# Designing a minibinder against a HicB family antitoxin

The target is a HicB family antitoxin from a type II toxin-antitoxin system in Ignavibacteriota, possibly just one domain of the protein. Its site spans a small sheet, the adjoining loops and one face of a helix.

Target: MEYLIIIEKSKTGYSAYPPDLPGVGVTGKTKKLVLALIKEAIEFHLEDIYSSGKKIPKPKNEAATVTVKIKAA

Starting binder, 92 residues: RPSRRGWRPIRINGIPDIYYRRSEDGDAPAFAFDPDSEDALDALKDAVRSDPSISDADKAELIRLIDALASSPHRSADDLDAMADLLARIAQ

A model of the two together, with the target as the first chain:
């Protein structure tokens, strides 16, 4: 199962969160660190949801990129 | 609930609804709480309001952050930093 992760630059380094799982977040000084931490946080959160008798939210967000040209009208 | 992989509950007025993990490097906390129902969010915020160990300023900030981070789809990096810092102060 794959959840989308949003990584943003912050004043202390980086932050990461999964849009499909509210209430989960991590911060860290490097992208590598926040990717490792967010994986662990999601796994812990899903275990907590499941142990509470709730259904695990299905991933529904995707990311894509498009190539554009910027013109001075 | 016993701690797993270094995750520990933050008990706010005795309620373990927020979990916190400090990285081995000590500067990259991770957190999780379940905002899946309005009742659970209301109970968490009421527990925050009632906790005498949390300053009034920290109560207000924590309640704001719970609301901001419970919403999907966007969580700002500033709010994520603020939550991590606040939980580190509360959790010790």
């Amino acid at each position: 199962m794959e959840y989308l992760i949003i990584i943003e630059k912050s004043k202390t380094g980086y932050s990461a969160y999964p849009p499909d799982l509210p209430g989960v977040g991590v911060t860290g000084k490097t992208k590598k660190l926040v990717l490792a931490l967010i994986k662990e946080a999601i796994e812990f959160h899903l275990e907590d949801i499941y142990s509470s008798g709730k259904k695990i939210p299905k991933p529904k967000n995707e990311a894509a990129t498009v190539t554009v040209k910027i013109k001075a009208a | 609930r016993p701690s797993r992989r270094g995750w520990r509950p933050i008990r706010i007025n005795g309620i373990p609804d927020i979990y916190y993990r400090r990285s081995e490097d000590g500067d990259a906390p991770a957190f999780a709480f379940d905002p899946d129902s309005e009742d659970a969010l209301d109970a968490l915020k009421d527990a925050v309001r009632s906790d005498p160990s949390i300053s009034d300023a920290d109560k207000a900030e924590l309640i704001r952050l719970i609301d901001a981070l419970a919403s999907s789809p966007h969580r700002s990096a500033d709010d994520l930093d603020a939550m991590a810092d606040l939980l580190a102060r509360i959790a010790q």

All structures and binding effects here are computed, with none measured. Each step mutates the parent sequence, meaning the best binder so far.

## The binder's second and third helices

Step 1 puts serine in place of Ala77 and phenylalanine in place of Leu80. The predicted verdict is a large loss. In the parent sequence, Ala77 meets target Glu8 and Ser10, while Leu80 rests against target Ser15 and Tyr17. The variant cannot be placed reliably. An aromatic ring may be too bulky for this sheet face, though the mutations are not separated.

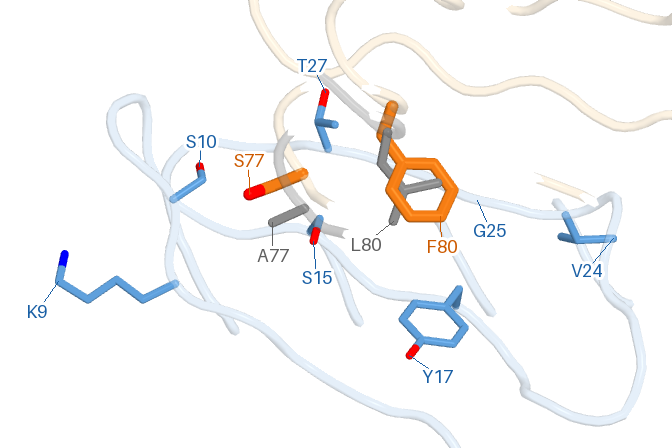
Phe80 and Ser77 near target Ser10, Ser15 and Tyr17, with old side chains gray, new ones orange and target residues blue. Dashes in these pictures mark polar contacts in a single prediction; the text goes by what most predictions agree on, which may be fewer bonds.

Step 2 puts arginine in place of Ala70. The predicted effect on binding is a reduction. Ala70 only grazes target Pro22, and with arginine no dependable binding arrangement emerges. There may be little room for a long, charged side chain beside this loop.

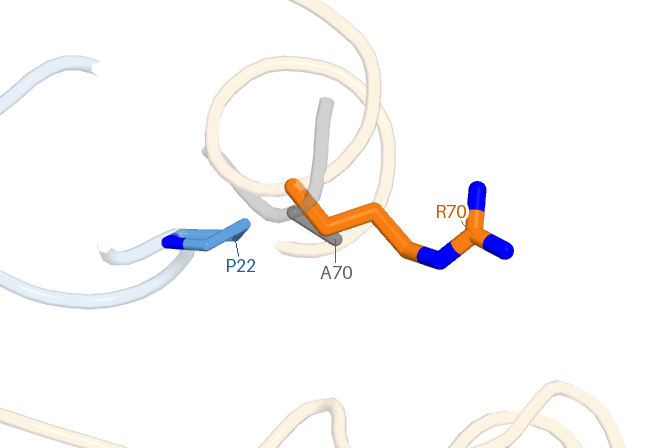
Arginine in place of Ala70, with target Pro22.

## The paired strands and their surroundings

If alanine goes in place of Pro29, as in step 3, binding is predicted to be far better. Pro29, in the binder's second strand, hardly reaches target Val26 and Thr27, whereas Ala29 makes a backbone hydrogen bond with Thr27. Binder Asp27 gains another with target Lys29, and binder Ala30 settles against target Leu37. Proline has no backbone NH to donate, so replacing it probably lets the strands pair further. Ala29 is carried forward.

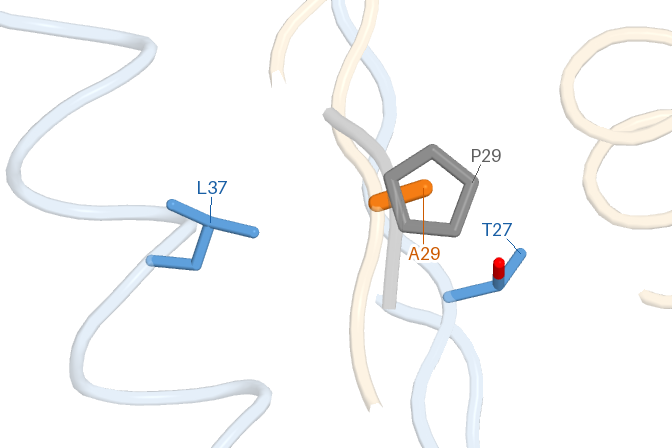
Alanine in place of Pro29, with target Thr27 and Leu37.

In step 4, glycine in place of Ala32 and methionine in place of Leu80 probably lower affinity, according to the model. Met80 keeps leucine's partners and adds target Gly25. However, Gly32 loses a faint contact with target His45, and binder Phe31 stops packing against target Gly23 and Val24. Flexible glycine may loosen the strand, but methionine could also be responsible.

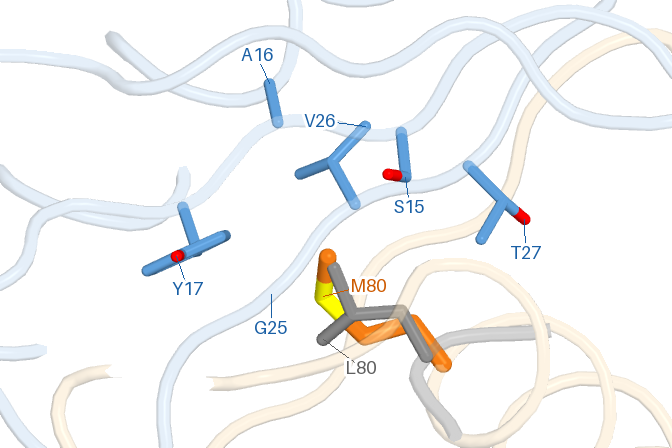
Methionine in place of Leu80, with target Ser15, Tyr17 and Gly25.

Once step 5 introduces arginine in place of Ala28 and tyrosine in place of Asp36, the modelled interaction weakens. Arg28 turns light contacts with target Leu33 and Leu37 into packing, and Tyr36 reaches target Pro22, Ile49 and Pro57. Two salt bridges disappear: binder Asp36 to target Lys54, and binder Asp27 to target Lys29. The added packing may not repay those losses.

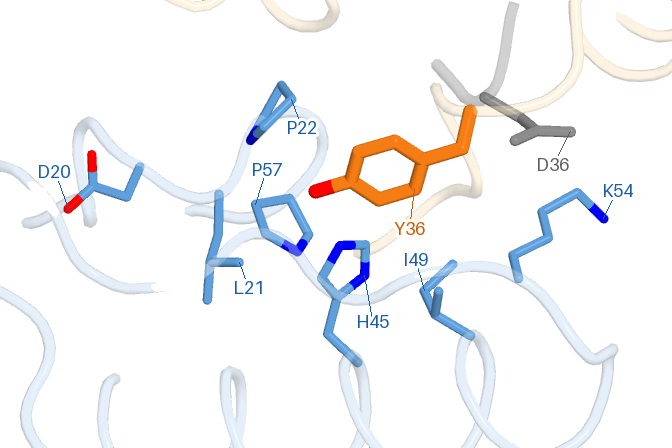
Tyrosine in place of Asp36, with target Pro22, Ile49, Lys54 and Pro57.

Step 6 puts asparagine in place of Arg21 and leucine in place of Phe31. The computed verdict is a large loss. Short, neutral Asn21 cannot maintain arginine's salt bridge with target Glu40. Leu31 keeps the backbone hydrogen bond to target Gly25 but gives up the ring's packing across target Gly23, Val24 and Gly25. Glycines leave a flat surface that likely suits an aromatic ring. Either mutation could account for the drop.

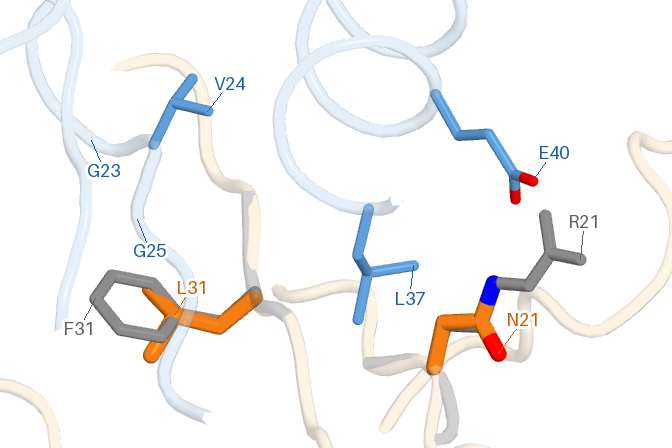
Leu31 and Asn21, with target Gly23, Val24, Gly25 and Glu40.

Step 7 puts serine in place of Ala32 and arginine in place of Asp34. The predicted effect, judged against the parent sequence, is an improvement. Where alanine made only glancing contacts, Ser32 hydrogen-bonds to target His45 and packs against target Phe44. Arg34 trades aspartate's salt bridge with target Lys54 for one with target Asp48, and also lies against target Ile49. Binder Asp36 loses its own bridge to that lysine. Both mutations plausibly help by engaging the target helix, and they are kept together.

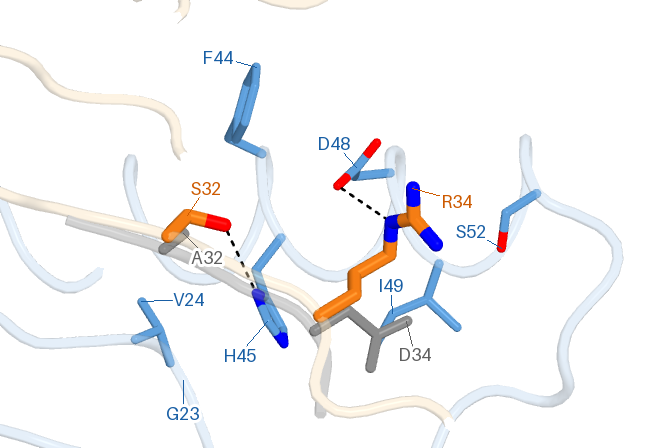
Ser32 and Arg34, with target Phe44, His45, Asp48 and Ile49.

With leucine in place of Ser3 and valine in place of Pro35, step 8 is expected to give comparable binding. Leu3, like serine, only skims target Phe44 and Glu47, and Val35 takes over proline's contact with target Pro22. Neither loop position gains a partner, and the parent sequence stays.

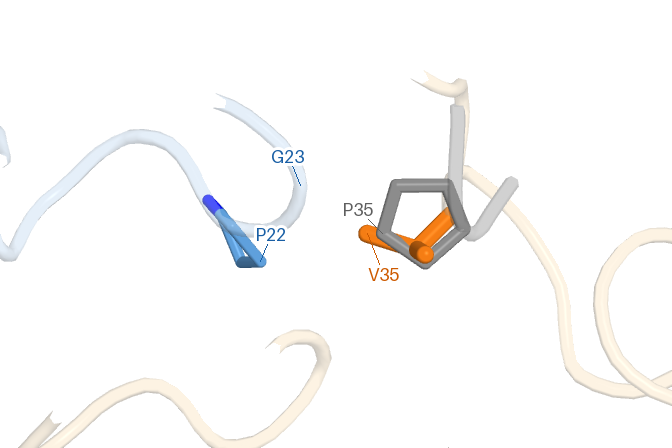
Valine in place of Pro35, with target Pro22 and Gly23.

In step 9, glutamate in place of Phe31 and aspartate in place of Phe33 are predicted to lower affinity sharply. Both phenylalanines cover the target's Gly23 to Gly25 stretch, with backbone hydrogen bonds to those two glycines. The variant has no trustworthy pose. Carboxylates would likely be costly to bury here, with no positive partner in that stretch.

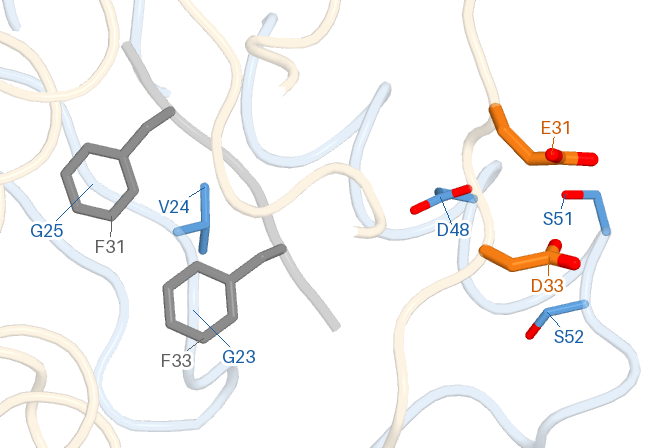
Glu31 and Asp33 laid onto the parent sequence's pose, with target Gly23, Val24 and Gly25.

## The target's sheet face and the binder's periphery

Once glutamate is introduced in place of Asp81 in step 10, the predicted interaction is essentially unaltered. Aspartate hydrogen-bonds to target Ser10 and Thr12, while glutamate keeps only the Thr12 bond. The bond to that serine appears dispensable, and Asp81 remains.

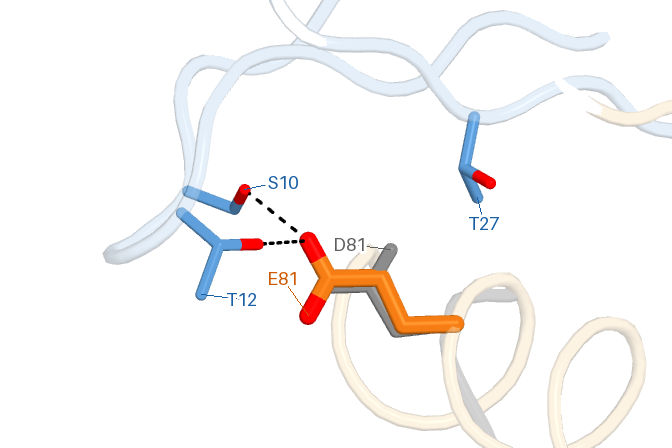
Glutamate in place of Asp81, with target Ser10 and Thr12.

Step 11 puts asparagine in place of Ser50 and proline in place of Arg75. The predicted verdict is a gain. Binder position 50 has no lasting target contact either way. Pro75 still packs against target Tyr17 but gives up arginine's hydrogen bonds to that residue and to the backbone of target Pro18, Pro19 and Leu21. Binder His74 now packs against target Tyr17 and Pro19, while binder Leu69 and Pro73 lose hydrogen bonds to the target. Proline may stiffen the loop in a favorable shape, but the contacts alone do not explain the gain, and neither mutation is isolated. Both are carried forward.

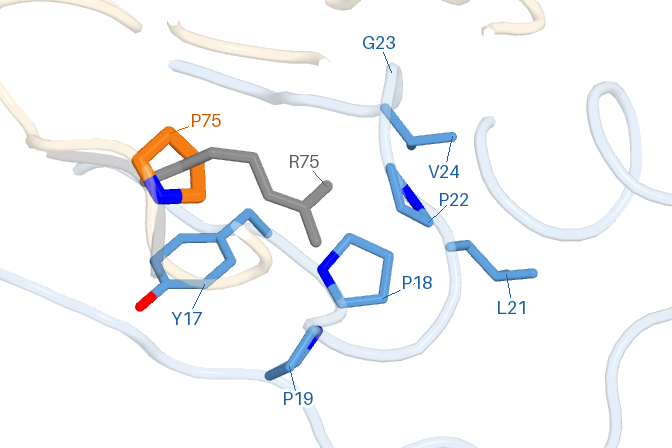
Proline in place of Arg75, with target Tyr17, Pro18, Pro19 and Leu21.

Step 12 puts serine in place of Ala77 and threonine in place of Asp81. The computed effect on binding is neutral. Both original residues now touch the target only lightly. Ser77 adds hydrogen bonds to target Glu8 and Ser15, and Thr81 just brushes target Thr27. Such bonds may merely replace bonds to water. Serine's acceptability here points to Phe80 as the likelier problem in step 1, although the parent sequences differ.

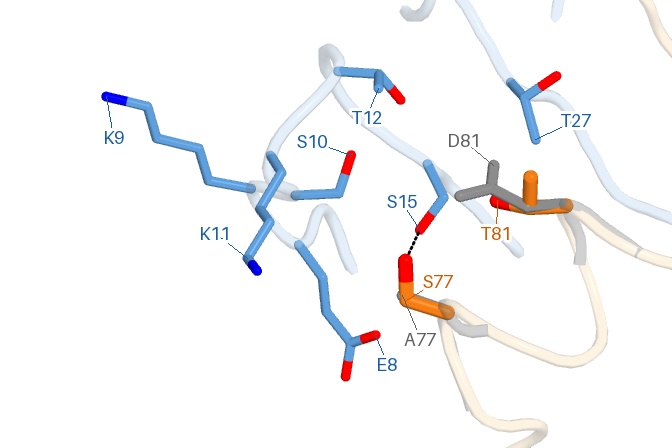
Ser77 and Thr81, with target Glu8, Ser15 and Thr27.

If leucine goes in place of Ile12, as in step 13, predicted binding is comparable. Neither side chain holds a contact with the target, so this conservative swap has little to change.

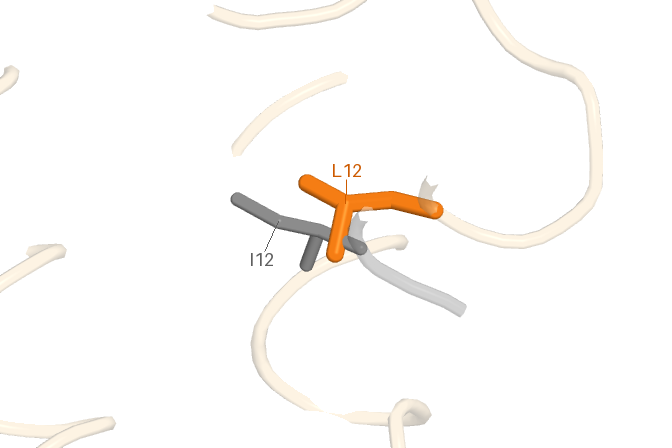
Leucine in place of Ile12, with no target residue close enough to draw.

In step 14, asparagine in place of Asp42 and glutamate in place of Asp81 probably do not alter affinity, according to the model. Binder position 42 stays out of the interface. The longer Glu81 packs against target Thr12 and hydrogen-bonds to it, without evident benefit.

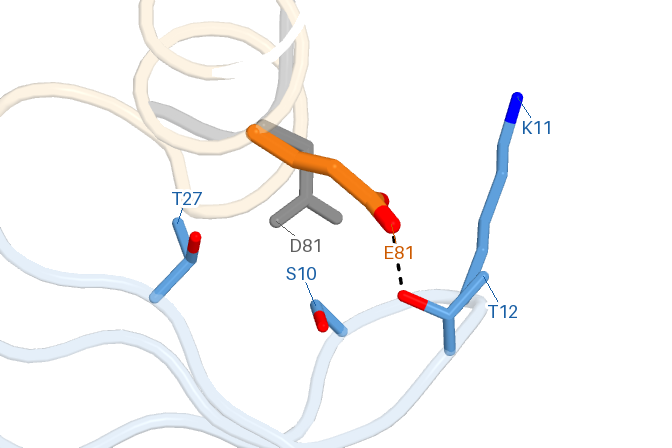
Glutamate in place of Asp81, with target Ser10, Lys11 and Thr12.

Once step 15 introduces glutamate in place of Asp81 on its own, the modelled interaction remains about the same. Glu81 hydrogen-bonds to target Thr12 and leans on target Thr27, while binder Arg4 loses its salt bridge with target Asp48. These changes may cancel, or each may count for little.

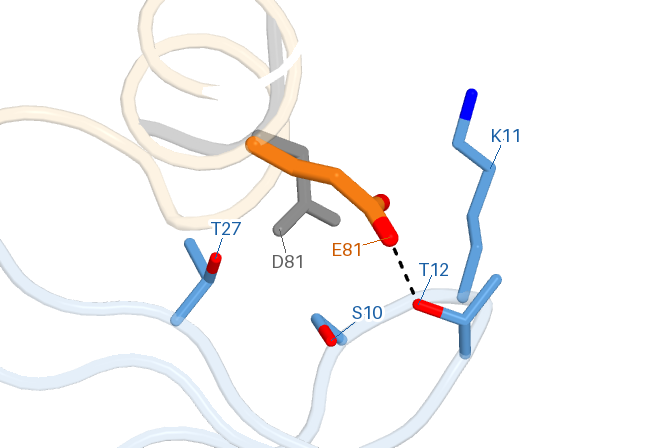
Glutamate in place of Asp81, with target Thr12 and Thr27.

Step 16 combines valine in place of Pro35 with glutamate in place of Asp81. The predicted verdict is neutral. Val35 preserves the contact with target Pro22, and Glu81 hydrogen-bonds to target Ser10 and Thr12. Extra polar contacts at this edge again seem to add little. None of the mutations since step 11 is retained.

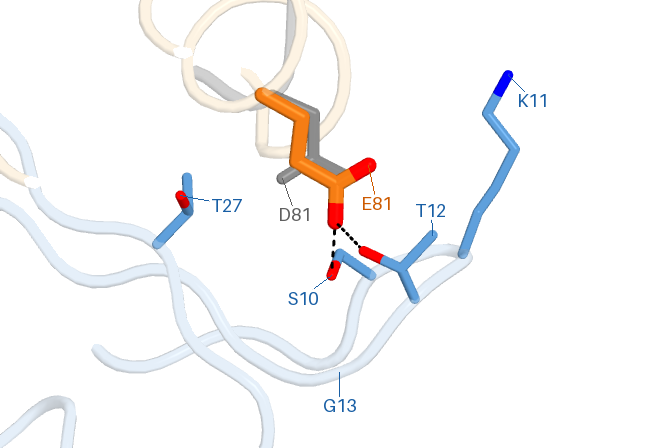
Glutamate in place of Asp81, with target Ser10, Thr12 and Thr27.

## The whole interface

The best design comes from step 11 and carries Ala29, Ser32, Arg34, Asn50 and Pro75. It is predicted to bind far better than the starting binder, with a confidently modelled interface.

Final binder: RPSRRGWRPIRINGIPDIYYRRSEDGDAAAFSFRPDSEDALDALKDAVRNDPSISDADKAELIRLIDALASSPHPSADDLDAMADLLARIAQ

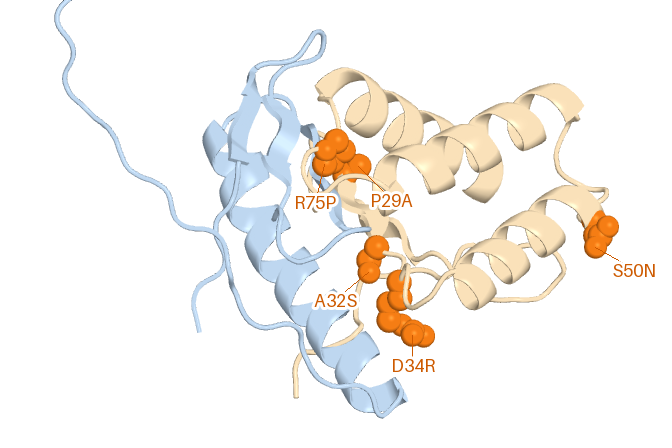
The final complex, with the target pale blue, the binder pale orange and side chains that differ from the start as orange spheres.

## What this target wants

The predictions favor a binder strand that pairs with the target from Gly23 to Lys29. That calls for alanine rather than proline at binder position 29, and phenylalanines at 31 and 33 over the glycine-rich stretch.

Along the target helix, they favor a small hydroxyl at binder position 32 for target His45, and arginines at 21 and 34 for target Glu40 and Asp48. Binder Trp7 and Tyr19 pack against target Phe44, though neither was varied. Around target Tyr17, the favored arrangement uses binder His74, Pro75 and Leu80. Binder positions 3, 12, 35, 42 and 81 appear tolerant of the substitutions tried.

The predictions disfavor arginine at binder position 70 and acids at 31 and 33. Paired mutations also suggest caution with shortening 21, leucine at 31, glycine at 32, larger residues at 28 and 36, and replacing the leucine at 80.